User: What is the target, and where does the binder sit on it?

Advisor: It is a ParE-like toxin domain from a type II toxin-antitoxin system of Candidatus Gottesmanbacteria. The binder, a nanobody, sits against a surface of beta strands and adjoining loops. All structures and outcomes here are computed predictions, and none is an experimental measurement.

User: The target sequence is: MYSIQFTNASLRIFKKLPKDVQDQIKKRVVILKDNPLSGEQLKGVFHKFRSLHLSLNGVSYRVIYQVLPKVNTVIIFLADKRENIYKRLETQIS

The starting nanobody is: QVQLVESGGGLVQAGGSLRLSCAASGSISSAIYTGWYRQAPGKQRELVAAIFSNGGTKYADSVKGRFTLSRDNAKNTVYLQMNSLKPEDTAVYYCNVYSSRDYWGQGTQVTVSS

Predicted structure:
């Protein structure tokens, strides 16, 4: 089983989401413990990341993560509305 | 570019303790994780302990309860406190920093005699 870790930056953004969204994201990331490759691989310069997709109350969200087999850990780099993902990802990852 | 310098290895009797240090030449605050691996002769390098940017830790099952990893970001240094040492802990211990790539120290020998 893989461990799940948030970066400090991703945790701050995650904590600002509505509580019901936080709870749904937590349920979805649990899947990554056994199926870390289940998310869609990103393209281009972000190819080391994968994305989980979920919708809640008509709003689309993404969980951006990286699988680190050497430490048996999935790192959550961003969990946010779809519209914010690439802008925030560039600023937090680079 | 990050350079890593390990210290604190040596010879110790079973049941004893050692404290390993790894000093980085540059900032490790952006590292995804830092920690320690070890390699015994004829075996593959294995994870001993890692500390993630958020302070979370992970330990190999064989060292849980005996080893403690800590980090001093102001000094760009990670520490491995090794207690209740056993002969099977004998190995070369390598400091590791992962950010966009892996950085490795040259290793420090730990030898635990029975």
């Amino acid at each position: 089983m893989y461990s799940i870790q948030f970066t400090n930056a991703s945790l701050r953004i995650f904590k600002k989401l509505p509580k019901d969204v936080q709870d749904q994201i937590k349920k979805r990331v649990v899947i990554l413990k056994d199926n870390p490759l289940s998310g869609e691989q990103l393209k281009g310069v972000f190819h080391k990341f994968r994305s989980l997709h979920l919708s809640l109350n008509g709003v689309s969200y993404r969980v951006i993560y990286q699988v680190l087999p050497k430490v048996n850990t999935v790192i959550i780099f961003l969990a946010d509305k779809r519209e914010n993902i690439y802008k925030r990802l560039e600023t937090q990852i680079s | 570019q990050v350079q890593l310098v390990e210290s604190g290895g040596g010879l110790v009797q079973a049941g004893g303790s050692l404290r390993l240090s790894c000093a980085a030449s540059g900032s490790i605050s952006s590292a995804i994780y830092t920690g320690w691996y070890r390699q015994a002769p004829g075996k593959q390098r294995e994870l001993v302990a890692a500390i993630f940017s958020n302070g979370g830790t992970k330990y190999a099952d064989s060292v849980k309860g005996r080893f403690t990893l800590s980090r001093d970001n102001a000094k760009n240094t990670v520490y491995l406190q090794m207690n209740s040492l056993k002969p099977e802990d004998t190995a070369v211990y390598y400091c590791n920093v992962y950010s966009s790539r892996d950085y490795w120290g040259q290793g420090t020998q730990v030898t635990v005699s029975s």

What holds them together?

Advisor: I number each chain sequentially, without an antibody numbering scheme. In the binder's CDR1, Ile32 rests on target Phe77, and Tyr33 on Leu68 and Val71. Framework Leu47 also meets Val71. In CDR2, Phe52 lies across target Gln5, Val71, Thr73 and Ile75, Asn54 hydrogen-bonds to Gln5 and the Phe6 backbone, and Lys58 to Ser3 and the Asn72 backbone. In CDR3, Tyr98 engages target Gln66 and Leu68, while Asp102 forms a salt bridge with Lys70.

User: The first step is p.Ser100Leu, in the binder's CDR3. What happens?

Advisor: The modelled interface improves, and this becomes the running best. Serine has no lasting contact with the target. Leucine settles against target Phe49, Phe77 and Ile93, and its backbone hydrogen-bonds to Lys48. Covering that hydrophobic patch probably outweighs the loss of the bond from binder Asn54 to the Phe6 backbone.

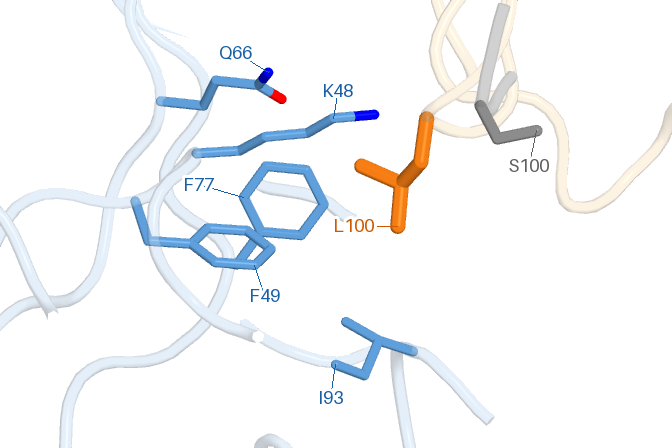
The p.Ser100Leu site, with the old side chain in gray, the new one in orange, and target residues including Lys48, Phe49, Phe77 and Ile93 in blue. Dashes in these pictures mark polar contacts in a single prediction; the text counts only contacts that most of the models share.

User: What about p.Tyr98Lys, in the same loop?

Advisor: It ranks lower than the running best. Tyrosine hydrogen-bonds to target Gln66 and leans on Leu68, whereas lysine only grazes them. Binder Leu100 also loses touch with Phe49. A flexible, charged chain seems a poor replacement for a flat ring with a polar tip.

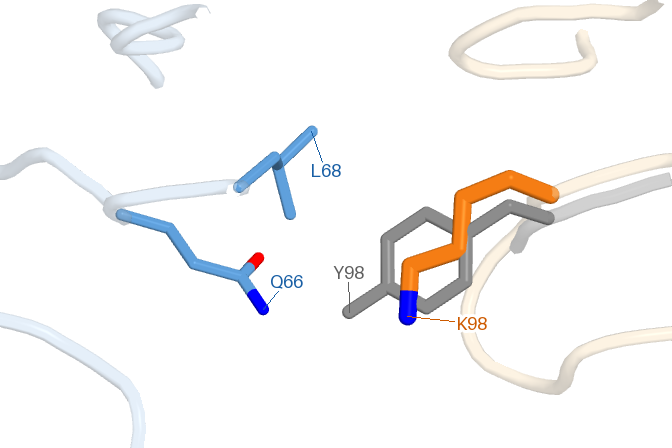
The p.Tyr98Lys substitution beside target Gln66 and Leu68.

User: And p.Phe52Leu, in CDR2?

Advisor: Predicted affinity decreases sharply. Phenylalanine covers target Val71, Thr73 and Ile75, but leucine just brushes Gln5, Val71 and Thr73. Binder Asn54 gains contact with Gln5, while Leu100 loses Ile93. Leucine is hydrophobic too, so the ring's size and shape probably matter.

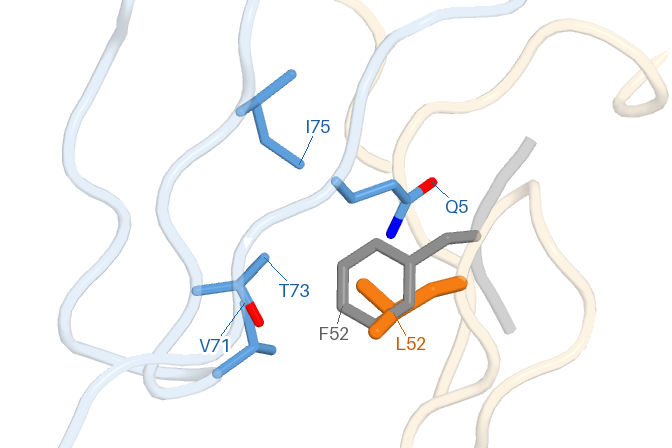
Position 52 in p.Phe52Leu, with target Gln5, Val71, Thr73 and Ile75.

User: How does p.Tyr98Gln fare?

Advisor: The modelled interface deteriorates badly. The variant has no reliable placement on the target, so its contacts cannot be read. Glutamine can form hydrogen bonds, but it lacks the broad face that tyrosine sets against target Leu68, which may be the difficulty.

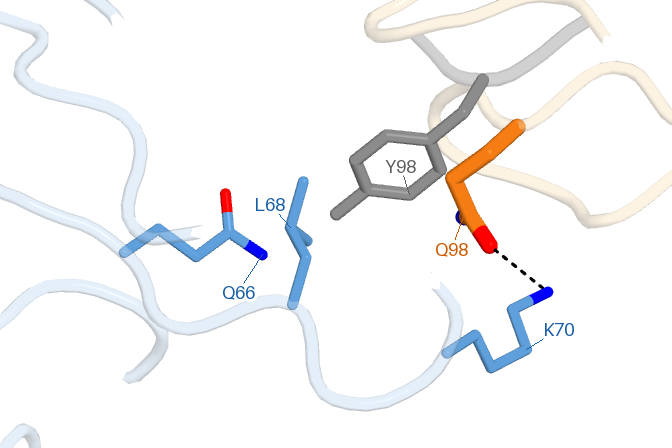
Target Gln66, Leu68 and Lys70 around p.Tyr98Gln.

User: What does p.Phe52Gly do?

Advisor: It is predicted to weaken binding greatly, and no trustworthy arrangement of the complex emerges. Glycine removes the whole side chain that covers target Val71, Thr73 and Ile75, presumably leaving a gap and a floppier loop.

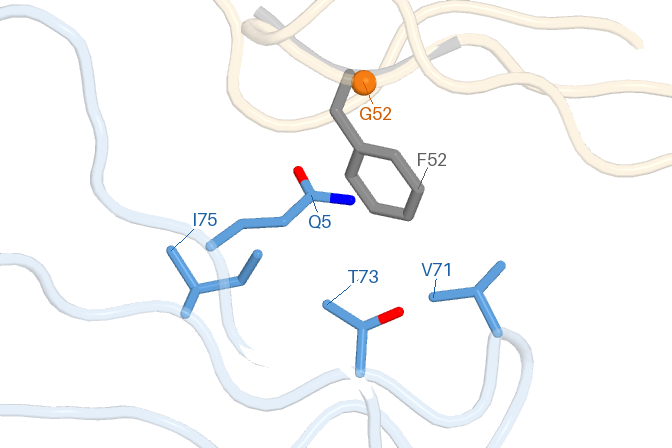
A close-up of p.Phe52Gly with target Gln5, Val71, Thr73 and Ile75.

User: What happens with p.Ile32Asp, in CDR1?

Advisor: This ranks far lower. In the running best, isoleucine nestles against target Ile75 and Phe77, while with aspartate the docking is uncertain. A carboxylate there would have to shed water with no charged partner to compensate, a likely reason for the drop.

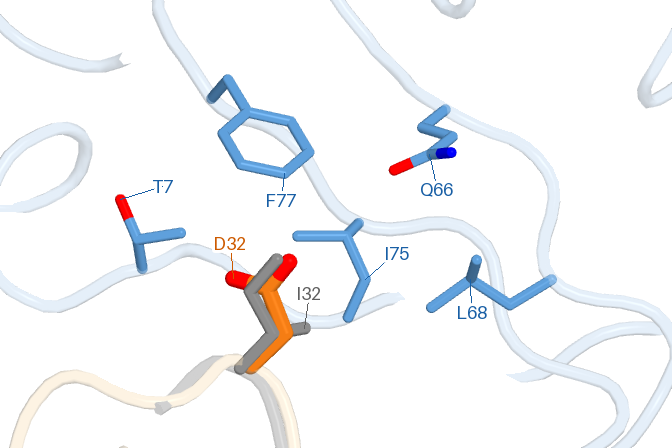
The p.Ile32Asp variant laid onto the earlier design's pose, near target Ile75 and Phe77.

User: And p.Lys58Leu, in CDR2?

Advisor: The modelled interaction gets much weaker. Lysine hydrogen-bonds to target Ser3 and to the backbone of Val71 and Asn72, and also lies against Val71. Leucine keeps only the nonpolar contact with Val71. That suggests the amino group, which can donate to hydroxyl and carbonyl oxygens, supplies much of this position's value.

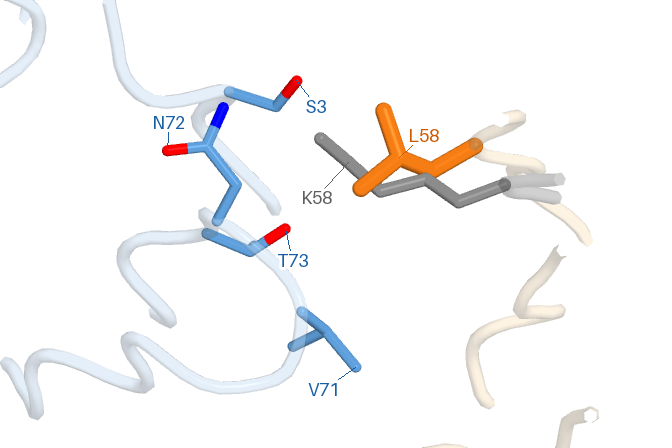
The p.Lys58Leu site with target Ser3, Val71, Asn72 and Thr73.

User: How about p.Ala50Ser, also in CDR2?

Advisor: Predicted affinity decreases. Alanine and serine both make only glancing contact with target Val71, so the contacts do not explain the result. The running best keeps alanine.

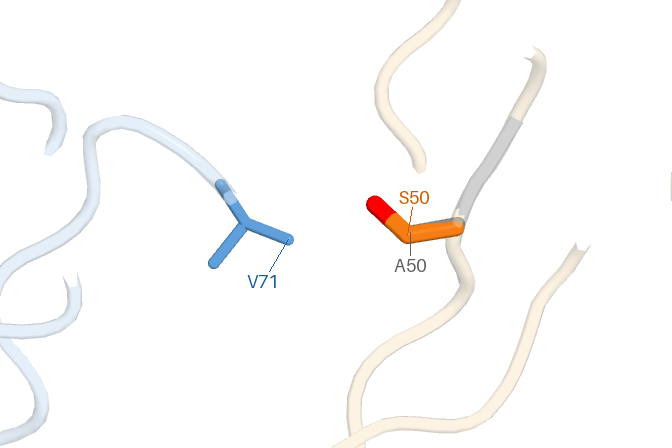
The p.Ala50Ser substitution next to target Val71.

User: What comes of p.Tyr98Arg?

Advisor: It ranks far below the running best, with no dependable binding geometry. Arginine is long and has a flat, hydrogen-bonding end, yet it evidently cannot stand in for tyrosine at target Gln66 and Leu68. As with lysine and glutamine, the missing aromatic ring is a plausible cause.

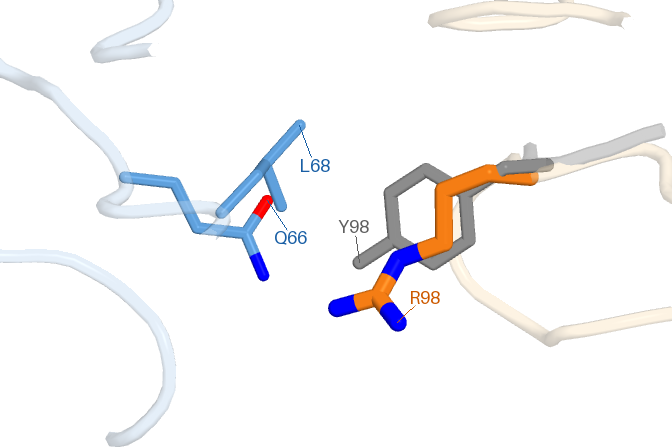
Position 98 in p.Tyr98Arg, with target Gln66 and Leu68.

User: The next step is p.Ser53Asp, in CDR2. How does it go?

Advisor: The modelled interaction gets stronger, and the running best now carries Asp53 along with Leu100. Serine hardly reaches target Thr7 and Asn8. Aspartate sits against Thr7, hydrogen-bonds to the backbone of Asn8, and bonds to Asn8 through its own backbone too. Asn8 lies at the start of a helix, where exposed backbone amides often welcome a carboxylate, which may explain the gain.

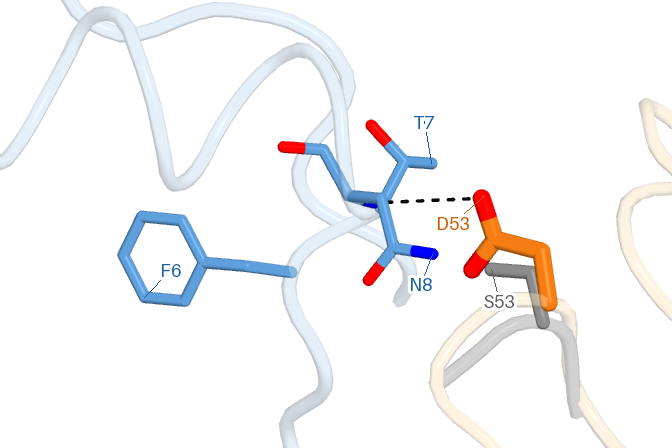
Target Phe6, Thr7 and Asn8 around p.Ser53Asp.

User: On that background, what does p.Phe52Asn do?

Advisor: The modelled interface deteriorates severely, and the nanobody's position becomes uncertain. A small polar amide is probably unable to replace the ring's broad contact with target Val71, Thr73 and Ile75.

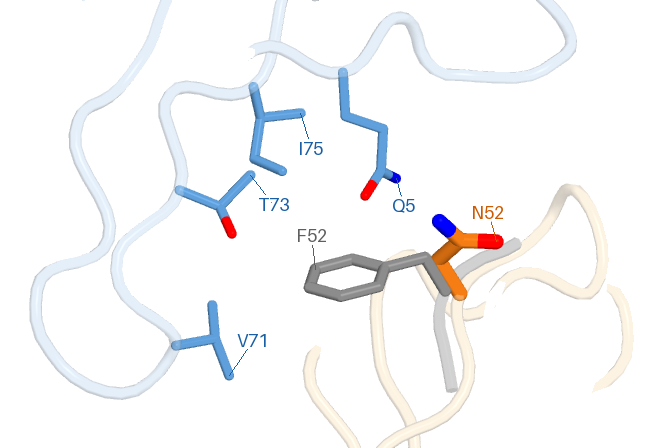
The p.Phe52Asn site with target Gln5, Val71, Thr73 and Ile75.

User: What about p.Asp102Trp, in CDR3?

Advisor: It is predicted to weaken binding. Tryptophan gives up the salt bridge with target Lys70 and instead lies against Leu68 and Lys70. Binder Ile32 picks up Thr7, but Tyr33 loses Leu68, and both Leu47 and Phe52 lose Val71. The bulky ring seems to buy its contacts at the cost of a charge pair and the fit elsewhere.

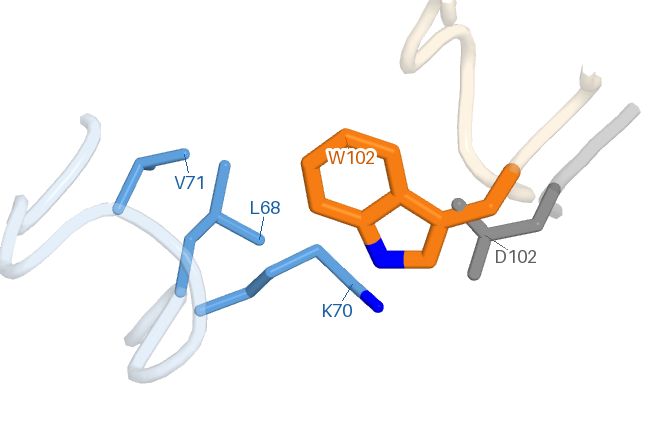
A close-up of p.Asp102Trp with target Leu68, Lys70 and Val71.

User: And p.Tyr98Asp?

Advisor: Predicted affinity decreases steeply, and the complex has no credible arrangement. In the running best, tyrosine rests on target Gln66 and Leu68 and hydrogen-bonds to Gln66. Aspartate is likely too short and polar to do this. Positive, neutral and negative replacements all do worse here, which points to the loss of tyrosine more than to any particular charge.

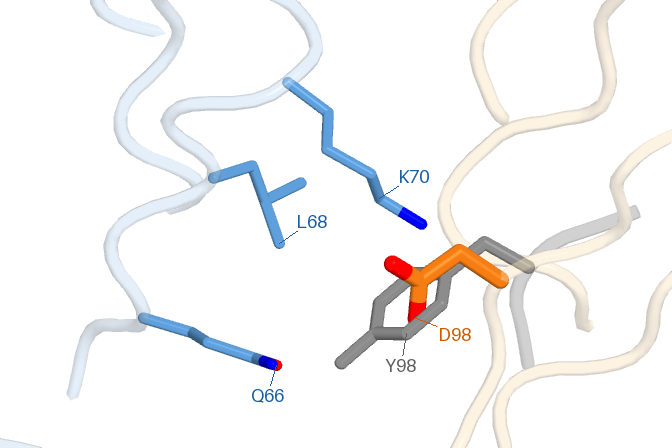
The p.Tyr98Asp substitution near target Gln66, Leu68 and Lys70.

User: How does p.Leu100Asp compare?

Advisor: It ranks lower. Leucine's contacts with target Phe49, Phe77 and Ile93 disappear, as does its backbone bond to Lys48, and aspartate finds no stable partner. Binder Lys58 gains contact with Val71, while Tyr98 no longer rests on Gln66. Like the original serine, aspartate leaves the patch uncovered, supporting a need for a nonpolar side chain.

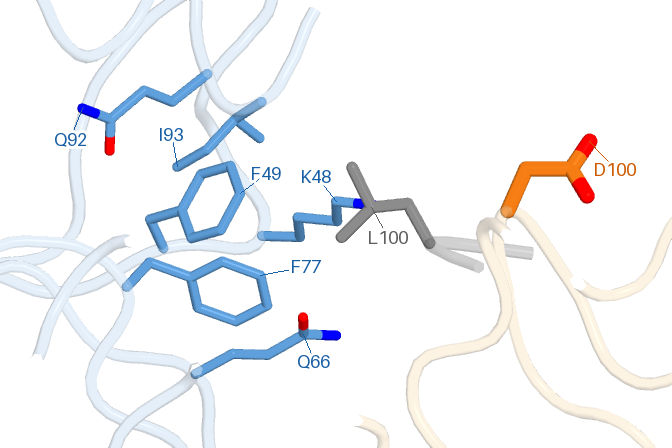
Position 100 in p.Leu100Asp, with target residues including Lys48, Phe49, Phe77 and Ile93.

User: What happens with p.Phe52Leu now that Asp53 is next door?

Advisor: Again the modelled interaction gets much weaker. This time the variant cannot be placed with any confidence. The neighbouring aspartate apparently does not compensate for taking the ring away from target Val71, Thr73 and Ile75.

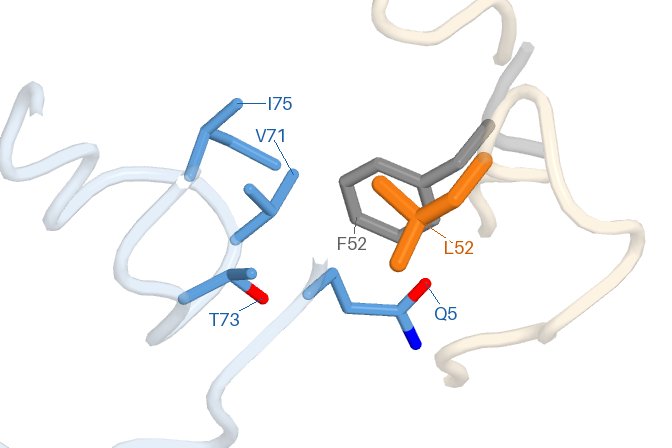
Target Gln5, Val71, Thr73 and Ile75 around p.Phe52Leu.

User: And p.Asn54Thr, in CDR2?

Advisor: Predicted affinity increases, so this becomes the running best. In the preceding design, asparagine hydrogen-bonds to target Gln5 and, once more, to the Phe6 backbone. Threonine keeps the Gln5 bond, drops the one to Phe6, and fits against Thr7 and Asn8. Its compact branch, pairing a hydroxyl with a methyl group, probably gives a closer fit that is worth the lost bond.

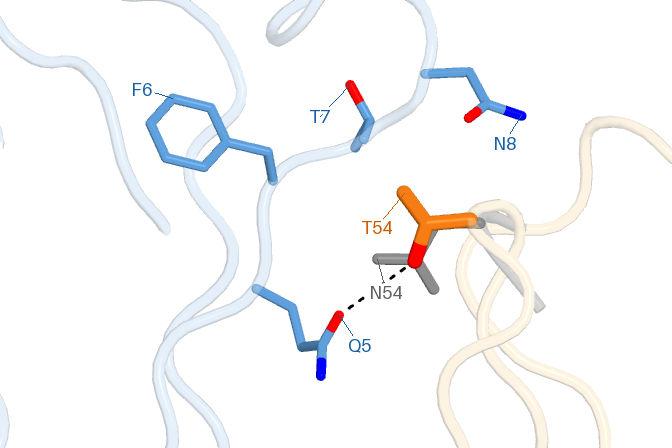
The p.Asn54Thr site with target Gln5, Phe6, Thr7 and Asn8.

User: Which design is best overall?

Advisor: The one combining p.Ser100Leu, p.Ser53Asp and p.Asn54Thr. It ranks far higher than the starting nanobody, and its interface is predicted with confidence.

Its sequence is: QVQLVESGGGLVQAGGSLRLSCAASGSISSAIYTGWYRQAPGKQRELVAAIFDTGGTKYADSVKGRFTLSRDNAKNTVYLQMNSLKPEDTAVYYCNVYSLRDYWGQGTQVTVSS

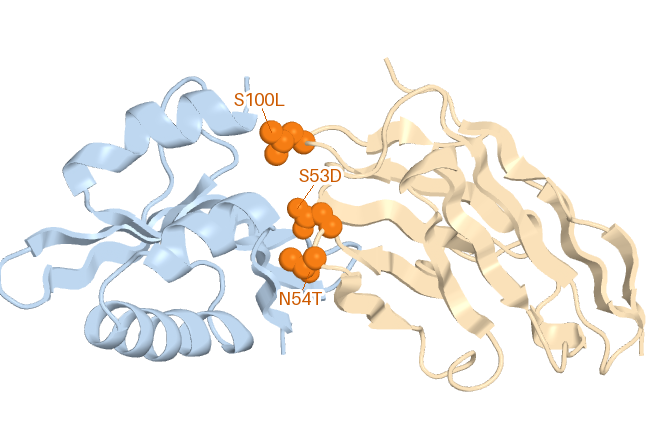
The whole final complex, with the target in pale blue, the binder in pale orange, and side chains that differ from the start as orange spheres.

User: So what does this target want from a binder?

Advisor: The predictions favor nonpolar cover for its strands and the patch beside them. That means the aromatic ring of binder Phe52 over target Val71, Thr73 and Ile75, hydrophobic Ile32 on Ile75 and Phe77, and Leu100 on Phe49, Phe77 and Ile93. Binder Tyr98 supplies both a ring for Leu68 and a hydrogen bond for Gln66.

Around these, they favor well-matched polar groups: binder Asp53 at target Thr7 and Asn8, Thr54 at Gln5, Lys58 at Ser3 and the backbone of Val71 and Asn72, and Asp102 opposite Lys70. Binder Tyr33 and Leu47 add nonpolar contact, and Tyr37 hydrogen-bonds to the Lys70 backbone, though no substitution tests their importance.

The predictions argue most strongly against removing the ring at binder position 52 or 98, putting aspartate at 32, or replacing Lys58 with leucine. They also disfavor small polar residues at 100, serine at 50, and trading the salt bridge at 102 for tryptophan's bulk.